A nanobody against the divalent-cation tolerance protein CutA

A tryptophan on a strand, with a tyrosine and several acidic residues nearby, marks this site on CutA from a Saprospiraceae bacterium. The binder is a nanobody, whose loops CDR1, CDR2 and CDR3 extend from a framework. All structures and binding outcomes here come from computation, and none is measured.

Target sequence: MGICLVYVTNESKEKARSLVDQIVNEKLAACANVFPIESAYWWQGSIVRDHEVVSIFKTLPEHWEPLRDRISEIHPYEVPCIMKIEVEANESYRQWIVDSVLPI

Starting nanobody: QVQLVEYGGGSVQAGGYLRLSCVASGSTFSISIMGWYRQAPGKERELVASILKSGSIKYADSVKGRFTISRDNAKNTVYLQMNSLKPEDTAVYYCAAGRRSGGITTYWGQGTQVTVSS

This is the structural model for those sequences.
């Protein structure tokens, strides 16, 4: 079994930190990485380049749905970007994630 | 659920100035971009200027050096200072706002008429 990464975009570092604190305290994810990004999107006839902050939560595949749903409840966006990526990890790291999240 | 209201339109002689403002109300969280568009009779709506919450600005070539966009994030208000006005600036000016929410939703004001007479 692998692990589940959950990719979430946030308006700012402060908003990302708040979300991470809530989710990790609830043990829905073992940890999260937070980093700034540049995004580009089409808006009204041109490409806009803007800044966002990504949080990537590290959890188990079976935690995807409860984590997705909890993020949807507390994320300030109306329709937040929440995506999963299933990956393999080294066994000791995977076991640490297992020990860090609430059992289903 | 964002409402945009424009102020400051009117008539002015060529070479004059006007200042437009647009106030956003309602669900104003995550308004990432605000801007001004204009539409003259028989023409398509075109960008005049836009400004990100961060302060990054874009202008149409036709207004560079004459128009200045600015934004007060605390008041959810965008301004357009229009100097050295020309008859070809005559148009309905629309406020636009892009609200980020996983994608982007665009809101428009009702428009305000600017008329520049020669």
């Amino acid at each position: 079994m692998g692990i589940c990464l959950v990719y979430v975009t946030n308006e700012s570092k402060e908003k990302a930190r708040s979300l991470v604190d809530q989710i990790v305290n609830e043990k829905l994810a073992a940890c999260a990485n937070v980093f700034p990004i540049e995004s580009a999107y089409w808006w009204q006839g041109s490409i806009v380049r803007d800044h966002e902050v990504v949080s990537i939560f590290k959890t188990l595949p079976e935690h995807w749905e409860p984590l997705r749903d909890r993020i949807s409840e507390i994320h300030p966006y109306e329709v937040p970007c929440i995506m999963k990526i299933e990956v393999e990890a080294n066994e000791s790291y995977r076991q640490w994630i297992v020990d860090s999240v609430l059992p289903i | 659920q964002v409402q945009l209201v424009e102020y400051g339109g009117g008539s002015v002689q060529a070479g004059g100035y006007l200042r437009l403002s647009c106030v956003a109300s309602g669900s104003t969280f995550s308004i990432s971009i605000m801007g001004w568009y204009r539409q003259a009779p028989g023409k398509e709506r075109e960008l005049v200027a836009s400004i990100l919450k961060s302060g990054s600005i874009k202008y149409a070539d036709s207004v560079k050096g004459r128009f200045t966009i600015s934004r007060d994030n605390a008041k959810n208000t965008v301004y357009l200072q229009m100097n050295s006005l020309k008859p070809e600036d005559t148009a309905v000016y629309y406020c636009a706002a892009g609200r980020r929410s996983g994608g982007i939703t665009t809101y428009w004001g009702q428009g305000t008429q600017v008329t520049v007479s020669s």

Numbering runs sequentially along each chain, without an antibody scheme. Every replacement is in the nanobody, and each round is compared with the parent sequence, the best design up to that point.

Round 1. Problem: What follows from p.Ala96Leu and p.Ala97Ile at the base of CDR3? Solution: The modelled interaction gets weaker, and the parent sequence stays. Ala96 rests against target Trp43, which Ala97 only grazes, whereas the variant cannot be placed reliably. Larger side chains may crowd the tryptophan, though neither replacement is isolated.

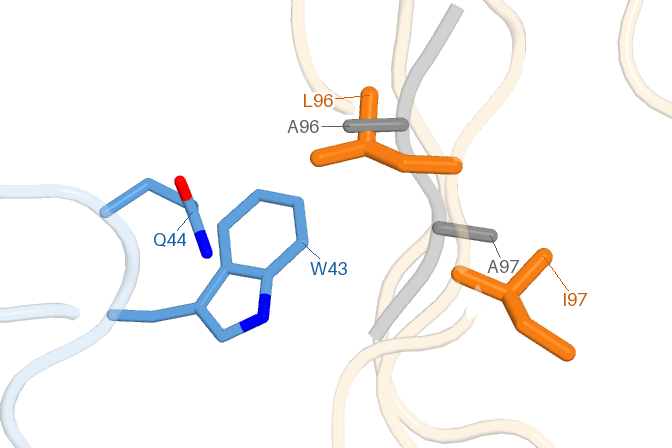
Replacements p.Ala96Leu and p.Ala97Ile near target Trp43 and Gln44, with old side chains gray, new ones orange and target residues blue. These views use one predicted model apiece and draw its polar contacts as dashes; the text counts only contacts that most of the models share.

Round 2. Problem: How does CDR3 respond to p.Gly98Met and p.Gly103Ile? Solution: The modelled interaction grows stronger, and both are carried forward. Gly98 merely brushes target Trp43, but Met98 lies against both Tyr41 and Trp43. Ile103 reaches target Val79, where glycine had no lasting contact. Some CDR1 contacts are traded for others, but the likely benefit is the covering of nonpolar target surface, with credit shared by the pair.

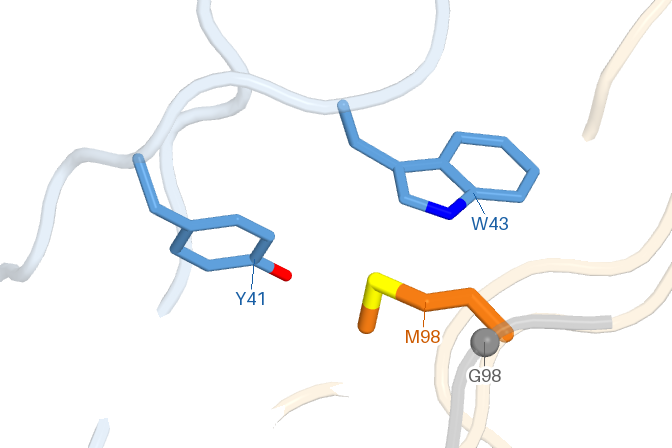
Replacement p.Gly98Met beside target Tyr41 and Trp43.

Round 3. Problem: What is the effect of p.Ile104Leu in CDR3? Solution: A stronger modelled interaction makes this the new parent sequence. Both isomers touch target Tyr41. Elsewhere, binder Phe29 gains contact with target Pro76 and Tyr77, and binder Ile33 with Tyr41, while binder Ser32 loses its hydrogen bond to target Asp50. Moving the side-chain branch away from the backbone may let the loops settle better.

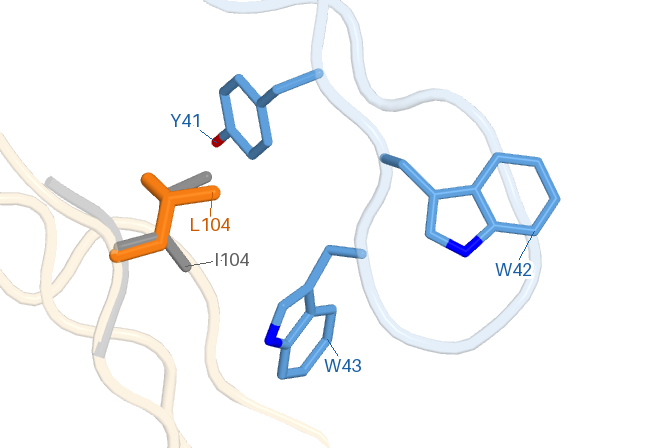
Replacement p.Ile104Leu with target Tyr41, Trp42 and Trp43.

Round 4. Problem: What happens with p.Ser54Asn in CDR2 plus p.Ser101Asn, p.Leu104Arg and p.Thr106Asn in CDR3? Solution: The modelled interaction gets much weaker, so none is kept. Arg104 retains target Tyr41 and adds a salt bridge to Glu52, while Asn54 only skims His51. However, Asn101 gives up serine's snug fit against target Tyr77 and Glu78 and its bonds to the Glu78 backbone, bonding to that side chain instead. Asn106 still hydrogen-bonds to target Trp43 but no longer nestles against it. The lost fit may outweigh the added charge pair.

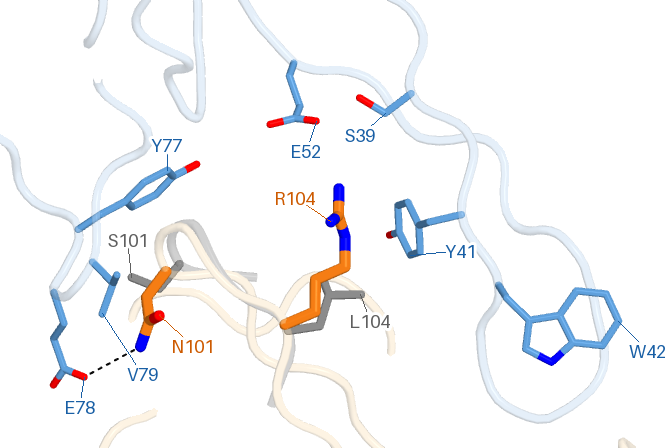
Replacements p.Ser101Asn and p.Leu104Arg among target Tyr41, Glu52, Tyr77, Glu78 and Val79.

Round 5. Problem: How do p.Phe29Tyr in CDR1 and p.Arg99Leu in CDR3 fare? Solution: The modelled interaction is far weaker, and the parent sequence stands. Phe29 lies against target Glu11, Pro76 and Tyr77, whereas Tyr29 meets Glu78 instead. Arg99 forms a salt bridge with that glutamate, which uncharged Leu99 cannot, and the leucine finds no other partner. Either loss could be responsible.

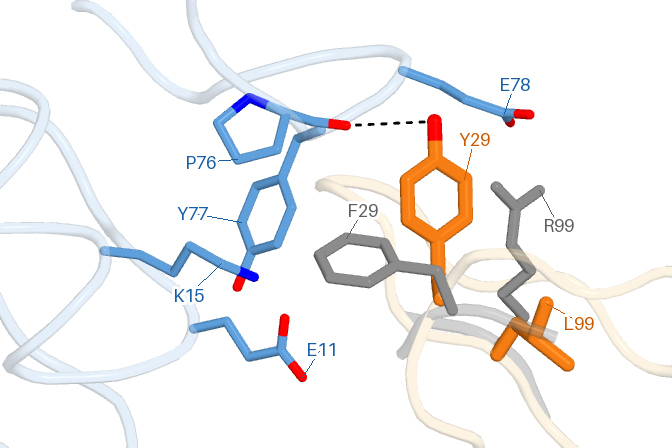
Replacements p.Phe29Tyr and p.Arg99Leu near target Glu11, Pro76, Tyr77 and Glu78.

Round 6. Problem: What comes of p.Ser54Thr in CDR2 and p.Ile103Leu in CDR3? Solution: They weaken the modelled interaction and are dropped. Leu103 touches target Val79 as isoleucine does, and Thr54 grazes target His51 where serine had no regular partner. CDR1 even gains hydrogen bonds to target Glu11 and Asp50, so the contacts do not explain the decline.

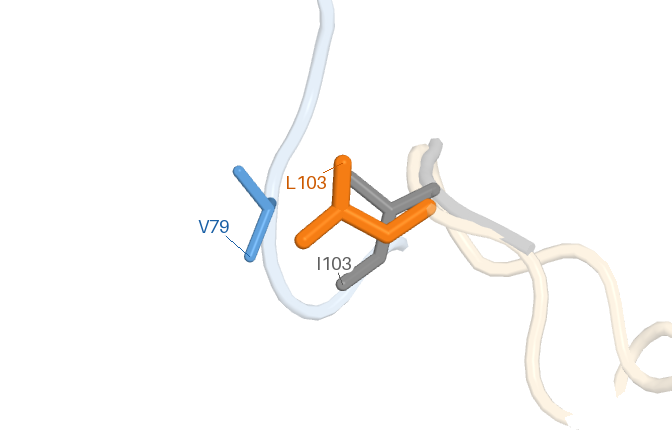
Replacement p.Ile103Leu next to target Val79.

Round 7. Problem: What results from p.Ser30Thr and p.Ser32His in CDR1, p.Lys58Gln in CDR2 and p.Arg100Lys in CDR3? Solution: The modelled interaction gets stronger, and all four enter the parent sequence. His32 hydrogen-bonds to target Asp50, which the shorter serine only brushed. Lys100 keeps arginine's contact with target Tyr41 and salt bridge to Glu52, but releases Ser39 and Asp50. Gln58 gives up the hydrogen bond to target Ser46, Thr30 holds nothing, and binder Phe29 loses its contacts. Meanwhile, binder Tyr37 and Thr106 gain hydrogen bonds to target Gln44, and Ala96 meets Trp43. Better seating around that tryptophan may explain the gain, but no single replacement can be credited.

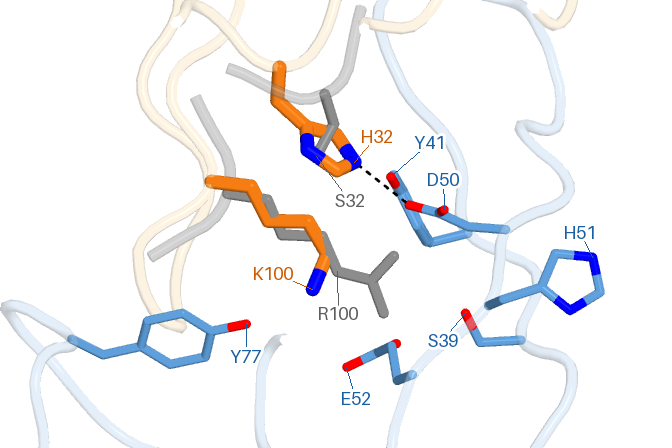
Replacements p.Arg100Lys and p.Ser32His with target Ser39, Tyr41, Asp50 and Glu52.

Round 8. Problem: How does CDR3 take p.Ala96Met, p.Lys100Glu, p.Ser101Asp and p.Thr106Ser? Solution: The modelled interaction becomes much weaker, and all are discarded. No dependable binding arrangement emerges. In the parent sequence, Lys100 pairs with target Glu52 and Ser101 adjoins Glu78, so acids here would probably be repelled. Met96 also adds bulk at target Trp43, and Ser106 lacks the methyl group of the threonine that fits against Trp43 and Gln44.

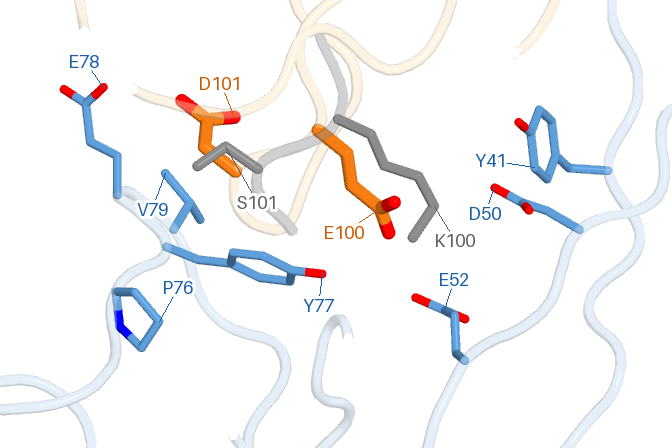
Replacements p.Ser101Asp and p.Lys100Glu near target Tyr41, Asp50, Glu52 and Glu78.

Round 9. Problem: What does p.Ile57Thr do in CDR2? Solution: The modelled interaction is essentially unchanged, and the parent sequence is retained. Neither side chain engages the target consistently, which probably explains why a polar residue serves about as well as a nonpolar one.

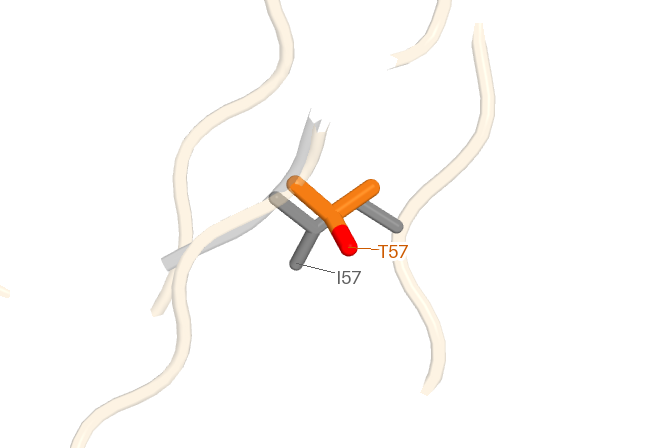
Replacement p.Ile57Thr, with no target residue close enough to draw.

Round 10. Problem: What follows from p.Ile33Val in CDR1 with p.Arg99Tyr, p.Ser101Arg and p.Ile103Thr in CDR3? Solution: A far weaker modelled interaction rules the set out. The variant has no trustworthy placement, so clues come from the parent sequence. Valine shortens the side chain touching target Trp43 and Val48, tyrosine removes the charge facing Glu78, and threonine brings a hydroxyl to nonpolar Val79. Arginine may also be too large for the space Ser101 occupies.

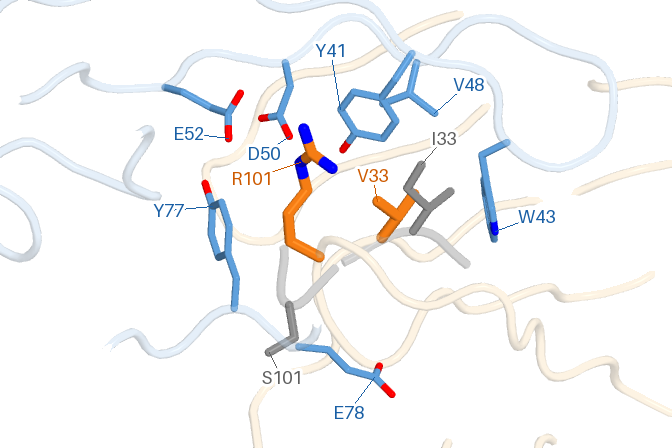
Replacements p.Ser101Arg and p.Ile33Val near target Trp43, Val48, Tyr77 and Glu78.

Round 11. Problem: What is the effect of p.Ser101Ile alone in CDR3? Solution: The modelled interaction gets weaker, so serine stays. Ile101 preserves the backbone-to-backbone hydrogen bonds with target Glu78 and Val79 and still touches Glu78. It loses the contact with Tyr77 and the bond from serine's hydroxyl to the Glu78 backbone. This loop of the target appears to suit a small hydrogen-bonding side chain.

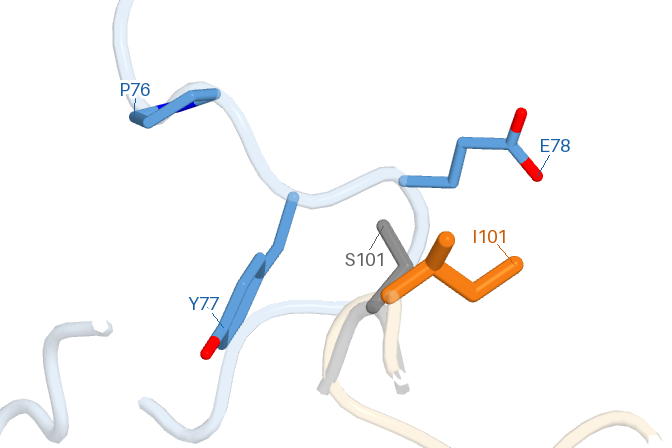
Replacement p.Ser101Ile beside target Pro76, Tyr77 and Glu78.

Round 12. Problem: How do p.Ser101Trp, p.Gly102Phe, p.Ile103Val and p.Thr106Leu fare in CDR3? Solution: Together they make the modelled interaction much weaker and are not kept. The complex cannot be modelled with confidence. Large rings may not fit where Ser101 and Gly102 approach target Tyr77 and Val79. Val103 also offers less surface to Val79, and Leu106 cannot make threonine's hydrogen bonds to target Trp43 and Gln44.

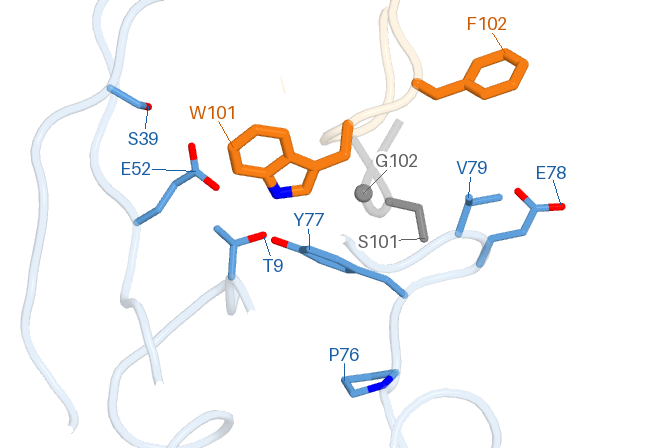
Replacements p.Ser101Trp and p.Gly102Phe, overlaid on the parent's pose, near target Tyr77, Glu78 and Val79.

Round 13. Problem: What happens with p.Ala96Trp alone at the base of CDR3? Solution: The modelled interaction weakens greatly, and alanine remains. Its methyl group sits against target Trp43, while the tryptophan variant finds no convincing position. This isolated replacement suggests there is little spare room, consistent with the leucine and methionine variants in rounds 1 and 8.

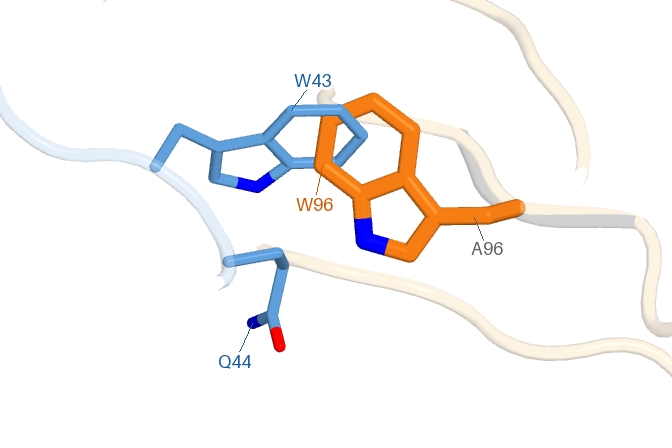
Replacement p.Ala96Trp, overlaid on the parent's pose, by target Trp43 and Gln44.

Round 14. Problem: What does p.Thr106His do near the end of CDR3? Solution: The modelled interaction is much weaker, so threonine is kept. Thr106 touches and hydrogen-bonds to both target Trp43 and Gln44. His106 keeps only Trp43, and a new bond from binder His32 to target Tyr41 does not compensate. Threonine's compact pairing of hydroxyl and methyl seems better shaped to serve both neighbours.

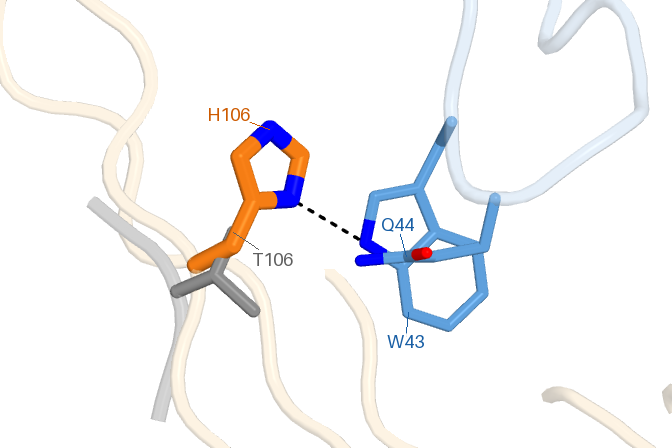
Replacement p.Thr106His with target Trp43 and Gln44.

Round 15. Problem: What comes of p.His32Arg in CDR1, p.Gln58Ile in CDR2, and p.Gly102Ile and p.Leu104Met in CDR3? Solution: The modelled interaction turns far weaker, and the parent sequence holds. No reliable complex is obtained. The replacements alter the partners of target Asp50 (His32) and Tyr41 (Leu104), along with the lightly engaged Gln58. Isoleucine could also crowd target Tyr77 and Val79, which Gly102 just skims, but the causes cannot be separated.

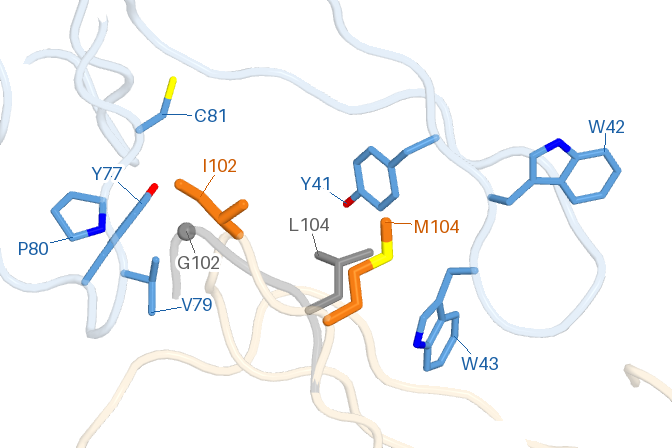
Replacements p.Gly102Ile and p.Leu104Met near target Tyr41, Trp43, Tyr77 and Val79.

Round 16. Problem: How does CDR3 respond to p.Met98Gly and p.Ile103Gly? Solution: The modelled interaction gets much weaker, and both larger side chains stay. Gly98 leaves target Tyr41 and only grazes Trp43, Gly103 lets go of Val79, and binder Lys100 slips off Tyr41. Binder Leu104 now reaches Trp43, evidently too little to compensate. Reversing round 2 supports the value of this nonpolar pair without separating its members.

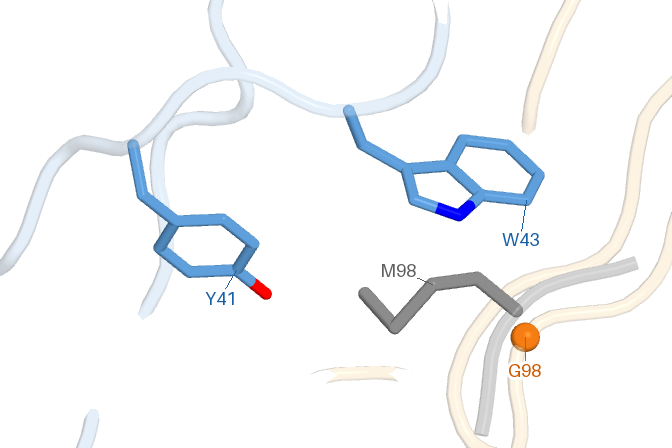
Replacement p.Met98Gly beside target Tyr41 and Trp43.

Round 17. Problem: What results from p.Ile31Leu in CDR1 and p.Ile57Thr in CDR2? Solution: The modelled interaction stays about the same, and neither is adopted. Neither position has a persistent target partner before or after, which may explain the tolerance. Binder Ala96 loses contact with target Trp43 at no clear cost.

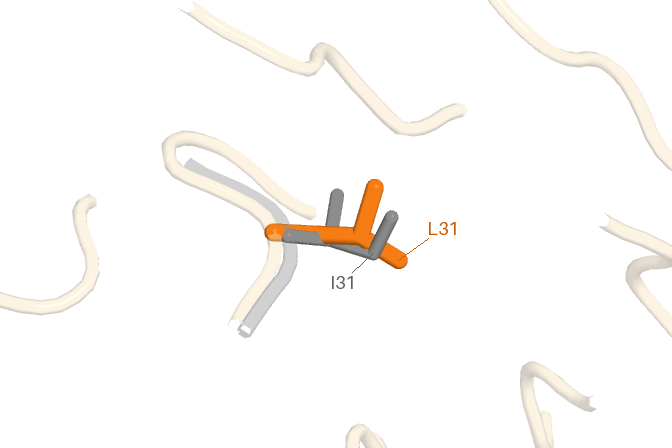
Replacement p.Ile31Leu, with no target residue near enough to show.

Round 18. Problem: What follows from p.Gln58Leu in CDR2 with p.Met98Leu, p.Ser101Phe and p.Leu104Ile in CDR3? Solution: The modelled interaction ends up far weaker, and the set is dropped. The variant's placement is uncertain. Phe101 removes the hydroxyl that bonds to the target Glu78 backbone, Ile104 undoes round 3, and branched Leu98 may not span target Tyr41 and Trp43 as methionine does. Any of these could contribute, while Gln58 had only slight contacts to lose.

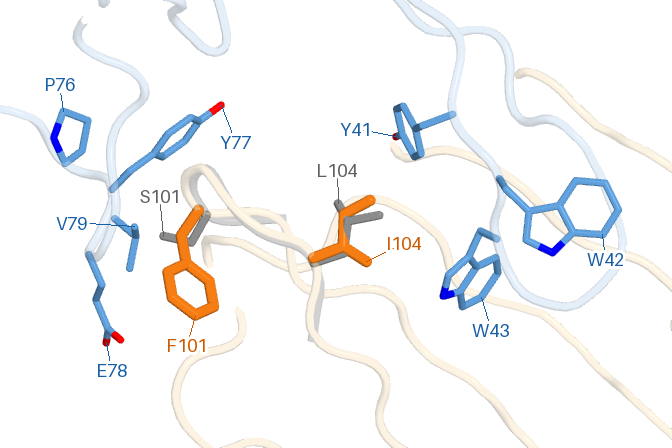
Replacements p.Ser101Phe and p.Leu104Ile near target Tyr41, Trp43, Tyr77 and Glu78.

The best design overall comes from round 7 and carries p.Ser30Thr, p.Ser32His, p.Lys58Gln, p.Gly98Met, p.Arg100Lys, p.Gly103Ile and p.Ile104Leu. Its modelled interaction is far stronger than the starting nanobody's, with moderate confidence in the predicted interface.

Final nanobody: QVQLVEYGGGSVQAGGYLRLSCVASGSTFTIHIMGWYRQAPGKERELVASILKSGSIQYADSVKGRFTISRDNAKNTVYLQMNSLKPEDTAVYYCAAMRKSGILTTYWGQGTQVTVSS

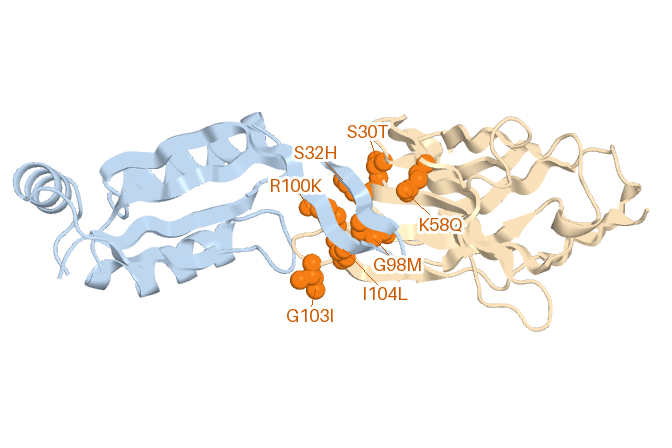
The whole final complex, with the target pale blue, the binder pale orange and side chains that differ from the start as orange spheres.

The predictions favor nonpolar cover for target Tyr41, Trp43 and Val79, supplied by binder Met98, Leu104, Ile103 and Ile33. They favor small residues in tight places: Ala96 against target Trp43, Thr106 bonding to Trp43 and Gln44, and Ser101 along the backbone of Glu78 and Val79. The best design also meets the target's acids with Lys53 at Glu11, Arg99 at Glu78, Lys100 at Glu52 and His32 at Asp50, although none is tested alone. The predictions disfavor bulk at binder positions 96 and 101, histidine at 106, and glycines at 98 and 103 together. Judging only from combined replacements, it also seems best to avoid enlarging Gly102, removing the charge at 99, or placing acids opposite the target's own.